The surface covered by this nanobody lay on a putative uroporphyrin-III C-methyltransferase from Gammaproteobacteria. It took in a helical face of mixed nonpolar and charged side chains, a tyrosine on a strand, and a loop bearing acidic and aromatic residues. All structures and binding outcomes here were computed, and none of the binders was made or assayed.

Target sequence: MIVCKRVYEDKDGYNEGYRVLVDKLWPRGVKKADFHYDEWNKAVAPSTELRKWFHETEDFAEFTQRYNKELEASPENWQSLLAIAKEKSLVLLYSGKDEQHNNAVVLKNFLEHRLSEIK

Starting nanobody: QVQLVESGGGLVQAGGSLRLSCAASGFTFSKNNLHWYRQAPGKEREWVAAIIASGDDTHYADSVKGRFTISRDNAKNTVYLQMNSLKPEDTAVYYCNVQITDDDVDNYSYWGQGTQVTVSA

Predicted starting complex, target first:
Amino acid sequence: MIVCKRVYEDKDGYNEGYRVLVDKLWPRGVKKADFHYDEWNKAVAPSTELRKWFHETEDFAEFTQRYNKELEASPENWQSLLAIAKEKSLVLLYSGKDEQHNNAVVLKNFLEHRLSEIK
Amino acid sequence: QVQLVESGGGLVQAGGSLRLSCAASGFTFSKNNLHWYRQAPGKEREWVAAIIASGDDTHYADSVKGRFTISRDNAKNTVYLQMNSLKPEDTAVYYCNVQITDDDVDNYSYWGQGTQVTVSA
Repeated sequence: MIVCKRVYEDKDGYNEGYRVLVDKLWPRGVKKADFHYDEWNKAVAPSTELRKWFHETEDFAEFTQRYNKELEASPENWQSLLAIAKEKSLVLLYSGKDEQHNNAVVLKNFLEHRLSEIK
Repeated sequence: QVQLVESGGGLVQAGGSLRLSCAASGFTFSKNNLHWYRQAPGKEREWVAAIIASGDDTHYADSVKGRFTISRDNAKNTVYLQMNSLKPEDTAVYYCNVQITDDDVDNYSYWGQGTQVTVSA
């Protein structure tokens, strides 16, 4: 099971999932010593260029297409996450305030599609 | 400066075993997740195994699960890949990899130079 959790709304961080931060930048105002995570995977995050473009345009459909292409180009960045998701819950942590239109949601759907293709 | 140096590769017959080593320096070894990847000629690099800094959690690609074991020795700053029941399809250059989690700088996935493993039928 893959879930997205906003860092600032993660009150139940005790669950046994594998917790991975998928943003390029560390969340503002969060000390690493105070935050439970198993991995900070900056490489799987959208490129800086794509992130800035999305901030300006707010075109989530086009962002989704471009981010999927970035993911497809670099499978080495997410293959371990896919394998972990088969064994335990994968928690994709992100800091952005739009909980419906963000990089973690796109990545979740990408990984779920890849899981469904393994047959 | 981060350095990863793989060793232990070679030629082995199918069904045989090899143990790969990766000597690491330039970062806090015990606080970072370590990975093995491999790349066969003409193919994409693929992830093989990971060992997580906290605890002894290990994870494997389906193609190697049950045959390969990743481990680490924090006193020697070394990660290992024990490869048993080797098959010809395991033939590849094997790479050690780390992503530095305590670094505030952008991109810190580091790779070794690789060690060749060749499994003959």

Numbering ran sequentially along each chain, without an antibody scheme. At the start, the binder's framework residue Trp47 rested against target Gln79, Ser80 and Ala83. Binder Asn33 in CDR1 and Ile52 in CDR2 met target Tyr18, while CDR3 reached target Lys42. Each variant was built on, and compared with, the best design so far, called the reference.

## Variant 1

N33Y/D106P/N107G was far inferior to the starting design by the score. Binder Asn33 had hydrogen-bonded to target Tyr18 and the backbone of target Asp38, and the backbone of binder Asp106 to target Lys42. The variant could not be placed reliably. A bulky tyrosine or an altered CDR3 backbone might have been responsible.

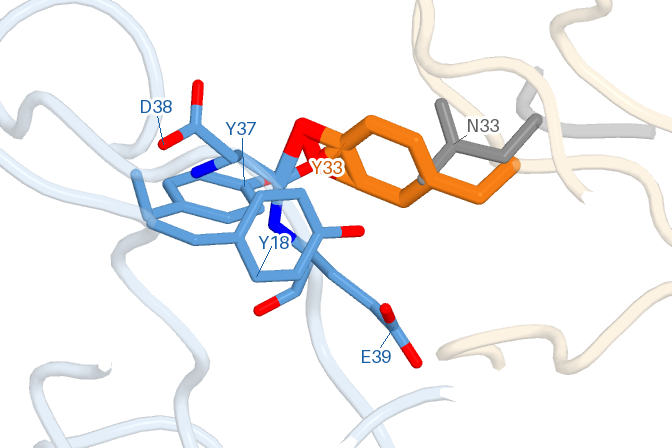
N33Y beside target Tyr18, Tyr37, Asp38 and Glu39, with the old side chain gray, the new one orange and target residues blue. Each close-up shows one of several predicted models, with close polar atoms joined by dashes; the description keeps to bonds found in a majority of the models.

## Variant 2

T101S/D102E/Y108L scored about level with the reference and was not kept. These CDR3 positions had made little contact. Now binder Ser101 lay against target Trp40 and hydrogen-bonded to its backbone, while binder Glu102 and Leu108 engaged target Lys42. Added contacts did not guarantee better predicted binding.

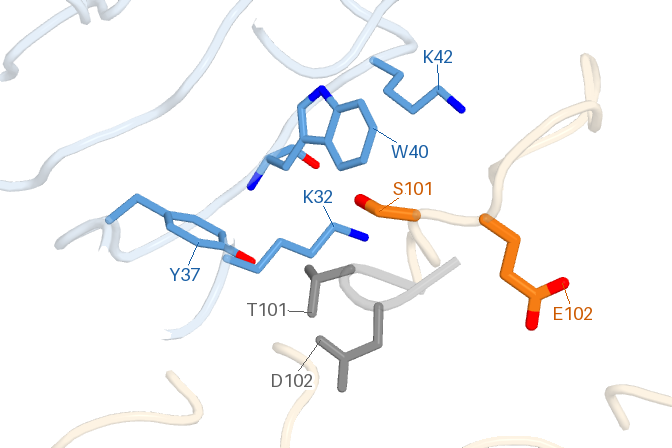
T101S/D102E with target Lys32, Tyr37, Trp40 and Lys42.

## Variant 3

By the score, H59I/D102W was inferior. Binder Ile59 still touched target Ile84 and added target Ala83, but could not supply the histidine's hydrogen bond to target Glu87. Binder Trp102 found no lasting partner. The missing bond was a plausible cause, although CDR3 contacts also shifted.

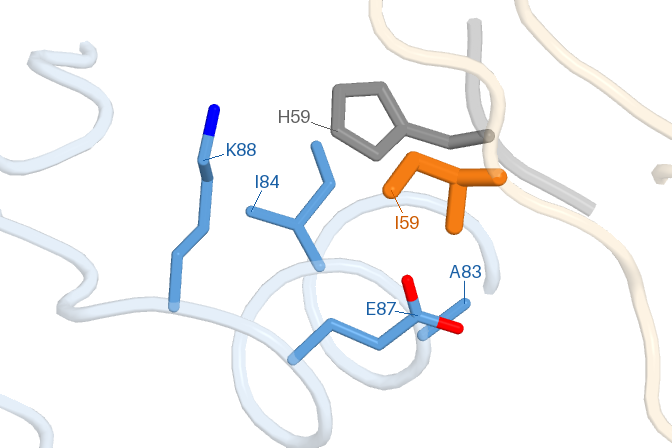
H59I with target Ala83, Ile84, Glu87 and Lys88.

## Variant 4

N33L/D106Y proved far inferior by the score, and no dependable binding geometry emerged. Leucine resembled binder Asn33 in size but lacked the amide that had bonded to target Tyr18 and Asp38. This suggested a need for polarity, though the tyrosine in CDR3 could also have been at fault.

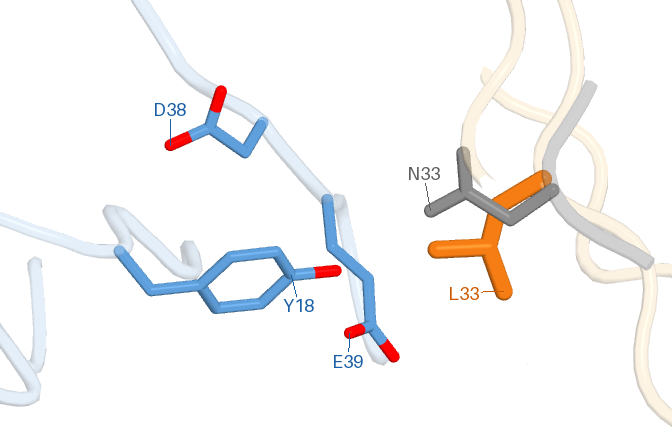
N33L with target Tyr18, Asp38 and Glu39.

## Variant 5

The score rated N33D/Q99M far inferior, and the complex was again too uncertain to interpret. Aspartate kept the shape of binder Asn33 but would have put negative charge near target Asp38 and Glu39. Repulsion was plausible, yet could not be separated from the loss of binder Gln99, which had grazed target Trp40.

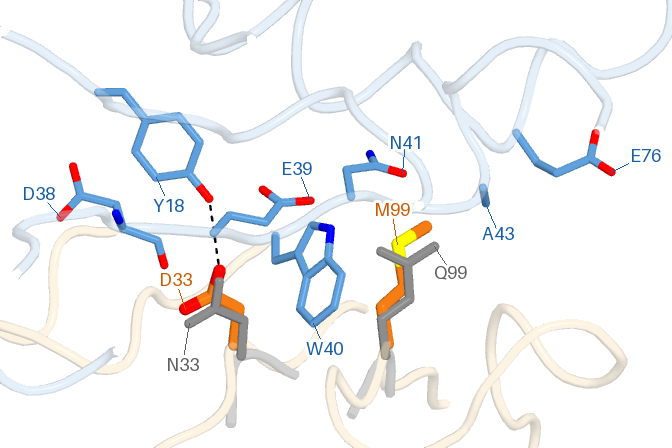
N33D/Q99M with target Tyr18, Asp38, Glu39 and Trp40 among the residues drawn.

## Variant 6

T101R/D104L/D106N came out far inferior by the score. Binder Thr101 and Asp104 had only brushed the target, and binder Asp106 had bonded through its backbone. No trustworthy complex was available to explain the result, but a less negative CDR3 may have suited target Lys32 and Lys42 poorly.

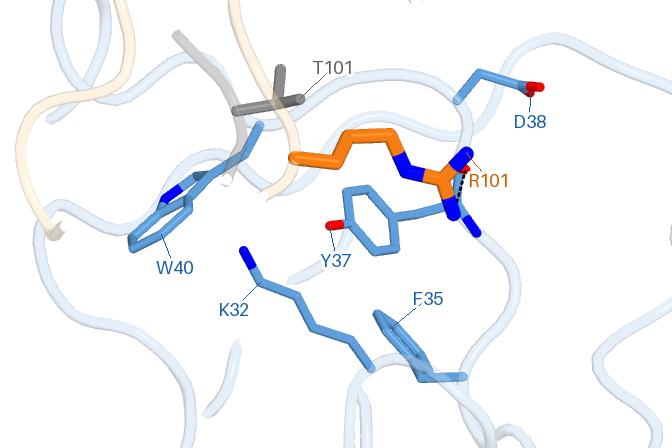
T101R with target Lys32, Phe35, Tyr37, Asp38 and Trp40.

## Variant 7

G55D was superior by the score and became the reference. Binder Gly55 in CDR2 had made no steady contact, whereas aspartate formed a salt bridge with target Lys88, already a partner of binder Asp57. This lone edit probably helped by bringing a complementary charge to an unused position.

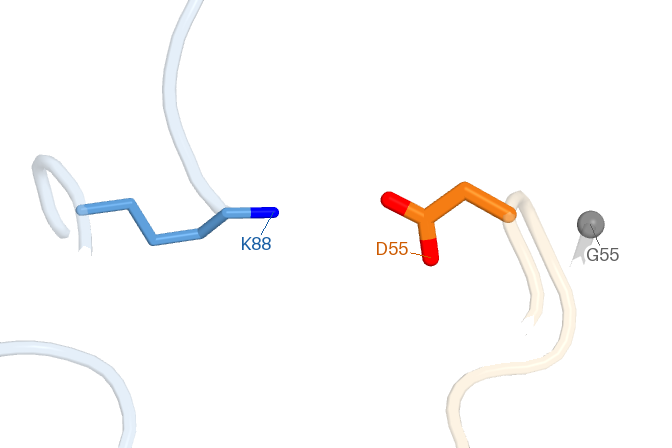
G55D with target Lys88.

## Variant 8

T101D/D102S/V105G was superior to the new reference by the score and was carried forward. Binder Thr101 had simply leaned on target Trp40. Aspartate kept that contact, hydrogen-bonded to target Tyr37 and used its backbone to bond to target Lys32. Binder Ser102 and Gly105 stayed peripheral.

Nearby, binder Gln99 gained a bond to the backbone of target Trp40, and binder Asp106 a salt bridge to target Lys42, although binder Tyr37 lost its bond to target Glu76. CDR3 seemed better seated, an effect that could be credited only to the edits together.

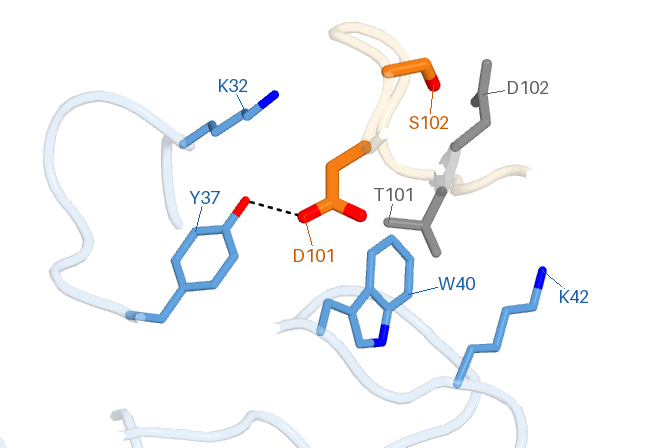
T101D/D102S with target Lys32, Tyr37, Trp40 and Lys42.

## Variant 9

With Q99K/G105S, the design was inferior by the score. Binder Lys99 gave up the glutamine's bond to target Trp40 and scarcely reached target Glu39, while binder Ser105 remained marginal. Binder Asp101 lost contacts with target Lys32 and Trp40, and binder Asp106 lost its salt bridge. New hydrogen bonds elsewhere apparently did not compensate.

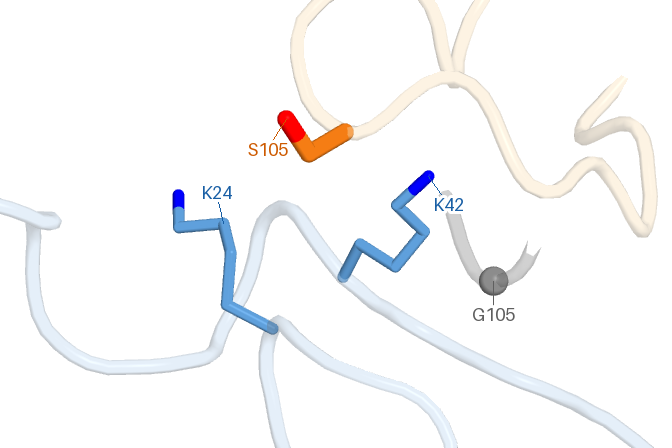
G105S with target Lys24 and Lys42, the old binder overlaid on the new pose.

## Variant 10

I52E was inferior by the score. Glutamate preserved the isoleucine's packing against target Tyr18 and paired with target Lys88, but it also sat near the negative target Asp38. Binder Asp55 lost its bridge to that lysine, and binder Ser54 its hydrogen bond to that aspartate. The new charge appeared to displace existing interactions while adding repulsion.

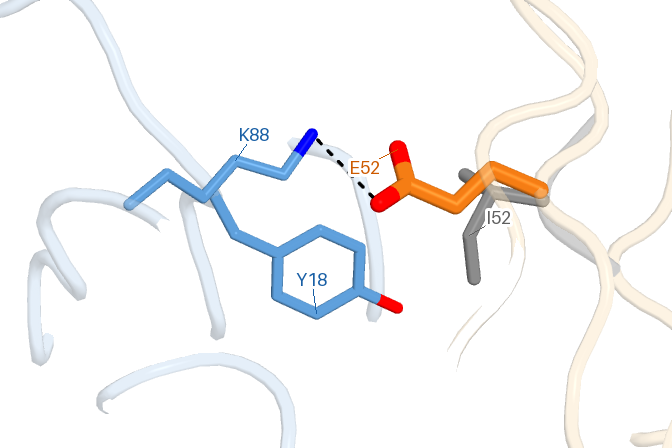
I52E with target Tyr18 and Lys88.

## Variant 11

D101F/N107H scored as far inferior. Binder His107 reproduced the asparagine's contacts with target Trp40 and Lys42. Binder Phe101 lay against target Glu39 and Trp40 but lacked the bonds to target Lys32 and Tyr37. Salt bridges from binder Arg45 to target Glu76 and from binder Asp106 to target Lys42 also vanished. The contacts implicated the phenylalanine without isolating it.

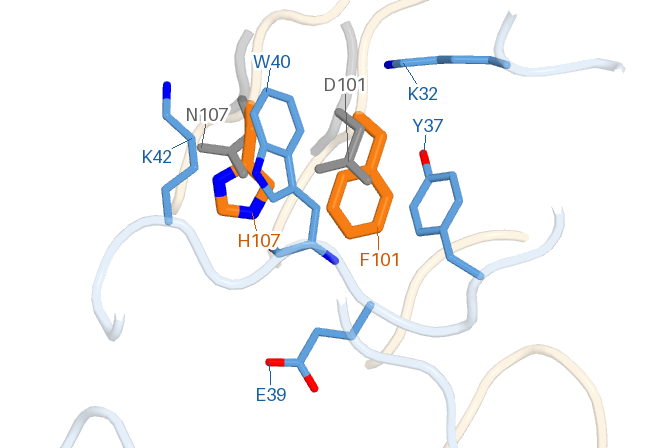
D101F/N107H with target Lys32, Tyr37, Glu39, Trp40 and Lys42.

## Variant 12

On its own, D101L was inferior by the score. Leucine packed against target Lys32 and Trp40 but made none of the aspartate's hydrogen bonds. Binder Arg45 also lost its salt bridge, and binder Gln99 its bond to target Trp40. Nonpolar contact seemed a poor substitute for polar anchoring here.

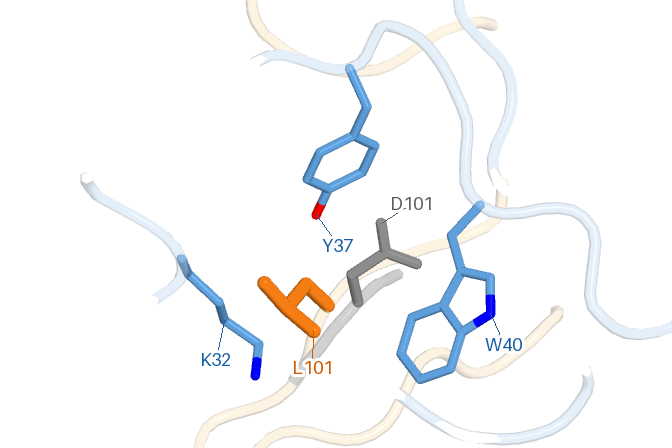
D101L with target Lys32, Tyr37 and Trp40.

## Variant 13

T58N/D101L/G105R was, by the score, far inferior. Binder Leu101 now sat against target Tyr37 and Glu39, bonding to the tyrosine through its own backbone and leaving target Lys32 and Trp40. Binder positions 58 and 105 still made only glancing contact. Binder Asp106 lost its bridge to target Lys42, perhaps because the new arginine brought positive charge near that lysine.

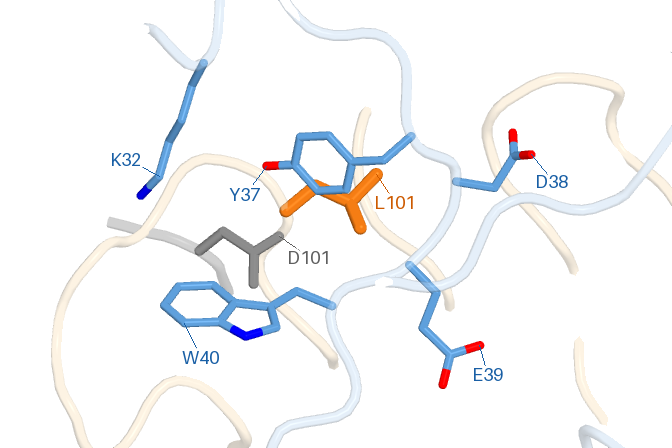
D101L with target Lys32, Tyr37, Asp38, Glu39 and Trp40.

## Variant 14

The score placed S54K/Q99N superior, making it the reference. At binder position 54, a hydrogen bond to target Asp38 became a salt bridge. The shorter binder Asn99 lost contact with target Trp40, while binder His59 and Asp101 gained packing against target Glu87 and Tyr37, respectively. The charge pair may have helped, but neither edit was tried alone.

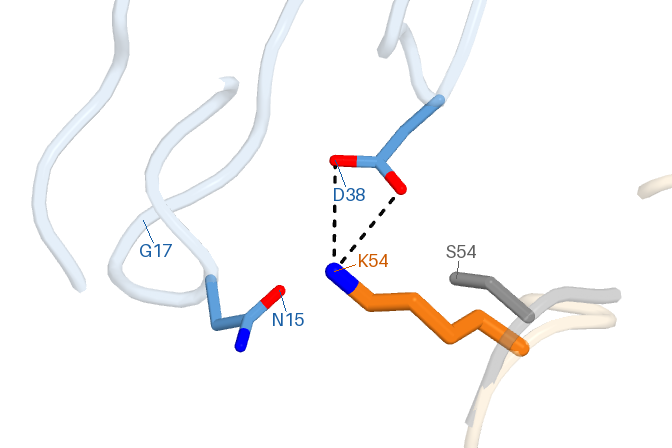
S54K with target Asn15, Gly17 and Asp38.

## Variant 15

N33T/I52M was far inferior by the score. Binder Thr33 retained the hydrogen bond to target Tyr18 and touched target Glu39, while binder Met52 extended the packing from target Tyr18 to Ile84. However, binder Asp55 lost its bridge to target Lys88, and binder Asp101 its packing against target Trp40. These mixed changes did not fully explain so large a drop.

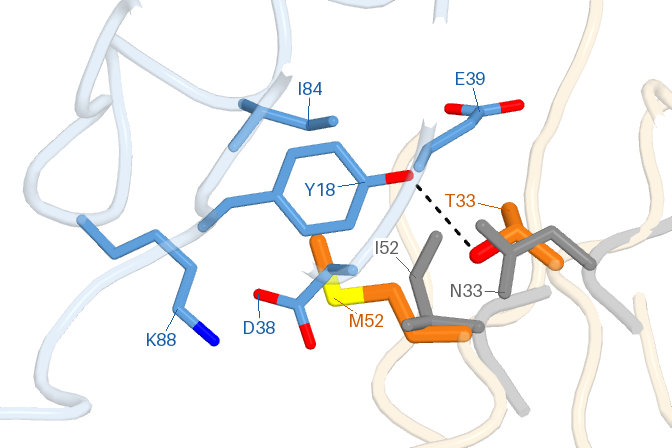
N33T/I52M with target Tyr18, Asp38, Glu39, Ile84 and Lys88.

## Variant 16

The single edit D57R left the design far inferior by the score. Binder Asp57 had paired with target Lys88, despite lying near the negative target Glu87. Arginine gained no bridge to that glutamate and instead stood close to the lysine, most likely turning attraction into repulsion.

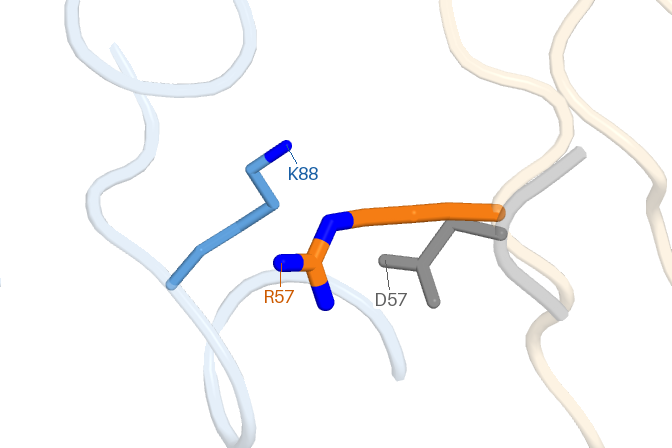
D57R with target Lys88.

## Variant 17

K54R/N107S was superior by the score and replaced the reference. Binder Arg54 kept the bridge to target Asp38 and added a hydrogen bond to the backbone of target Gly17, though it approached the positive target Lys88. Binder Ser107 still rested on target Trp40 and Lys42 but lacked the asparagine's hydrogen bond. Either arginine's broader bonding reach or the smaller serine could have helped.

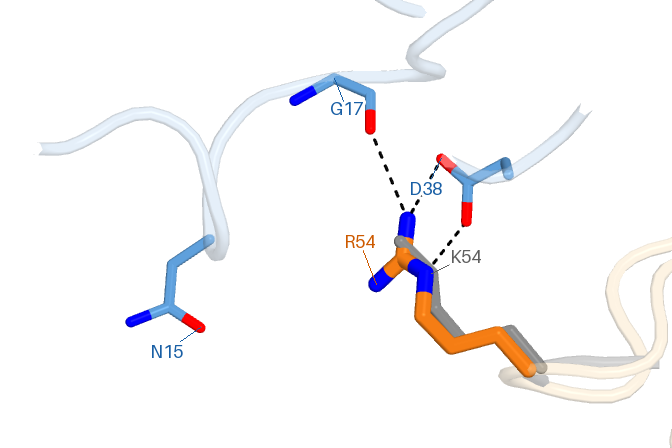
K54R with target Asn15, Gly17 and Asp38.

## Variant 18

R54S/S102V was comparable by the score, so the reference stood. Binder Ser54 surrendered the bonds to target Gly17 and Asp38 but also removed a positive charge near target Lys88. The backbones of binder Val102 and Gly105 bonded to target Lys32 in place of binder Asp101. Gains and losses may have cancelled.

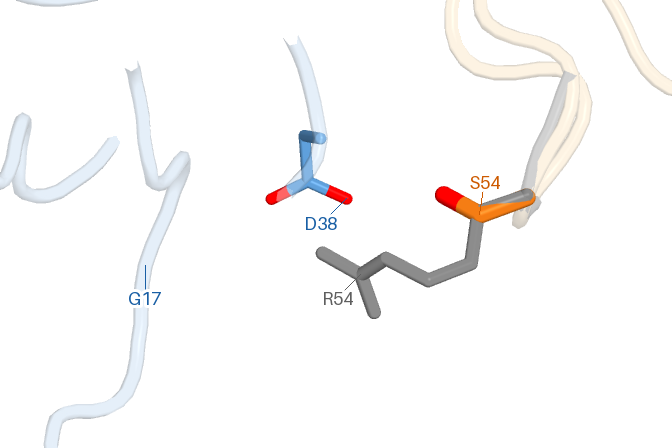
R54S with target Gly17 and Asp38.

## Variant 19

D57S left the score essentially unchanged and was not adopted. Serine replaced the salt bridge to target Lys88 with a hydrogen bond. Read alongside D57R, this suggested that binder position 57 needed to be compatible with the lysine, but did not need a negative charge.

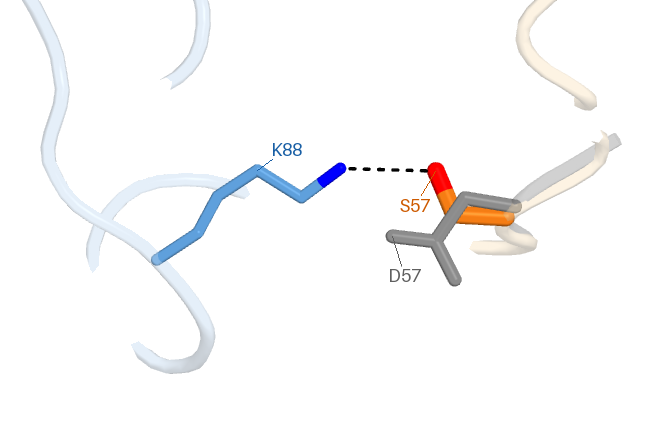
D57S with target Lys88.

## The final design

Variant 17 was the overall best, far superior to the start by the score and with a confidently predicted interface. It carried S54R/G55D/Q99N/T101D/D102S/V105G/N107S.

Final sequence: QVQLVESGGGLVQAGGSLRLSCAASGFTFSKNNLHWYRQAPGKEREWVAAIIARDDDTHYADSVKGRFTISRDNAKNTVYLQMNSLKPEDTAVYYCNVNIDSDDGDSYSYWGQGTQVTVSA

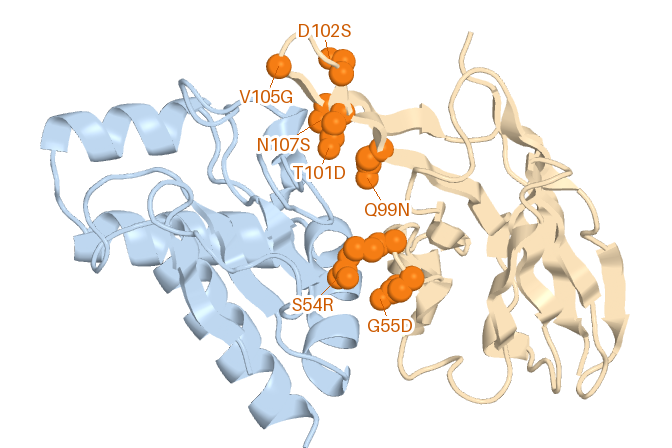
The whole final complex, with the target pale blue, the binder pale orange and side chains that differ from the start as orange spheres.

## What the predictions favored

Along the target's helical face, the modelled interface used binder Trp47 and His59 for packing. Binder Arg45, Asp62 and Lys65 paired with target Glu76, Lys86 and Glu87, respectively. Of these binder residues, only His59 was ever edited.

In CDR2, the predictions favored charges matched to their immediate neighbors. Target Lys88 was best met by aspartate at binder position 55 and aspartate or serine at 57, and target Tyr18 by the nonpolar binder Ile52. A basic residue at binder position 54 suited target Asp38, without proving essential. In CDR3, they favored hydrogen-bonding binder Asp101 beside target Tyr37 and Trp40, with binder Asp106 and Ser107 against target Lys42.

The clearest things to avoid in the binder were arginine at 57, glutamate at 52 and a large hydrophobic side chain at 101. The predictions also supported keeping binder Asn33 and Asp106, since every variant that replaced either was far inferior by the score, although always in company with other edits.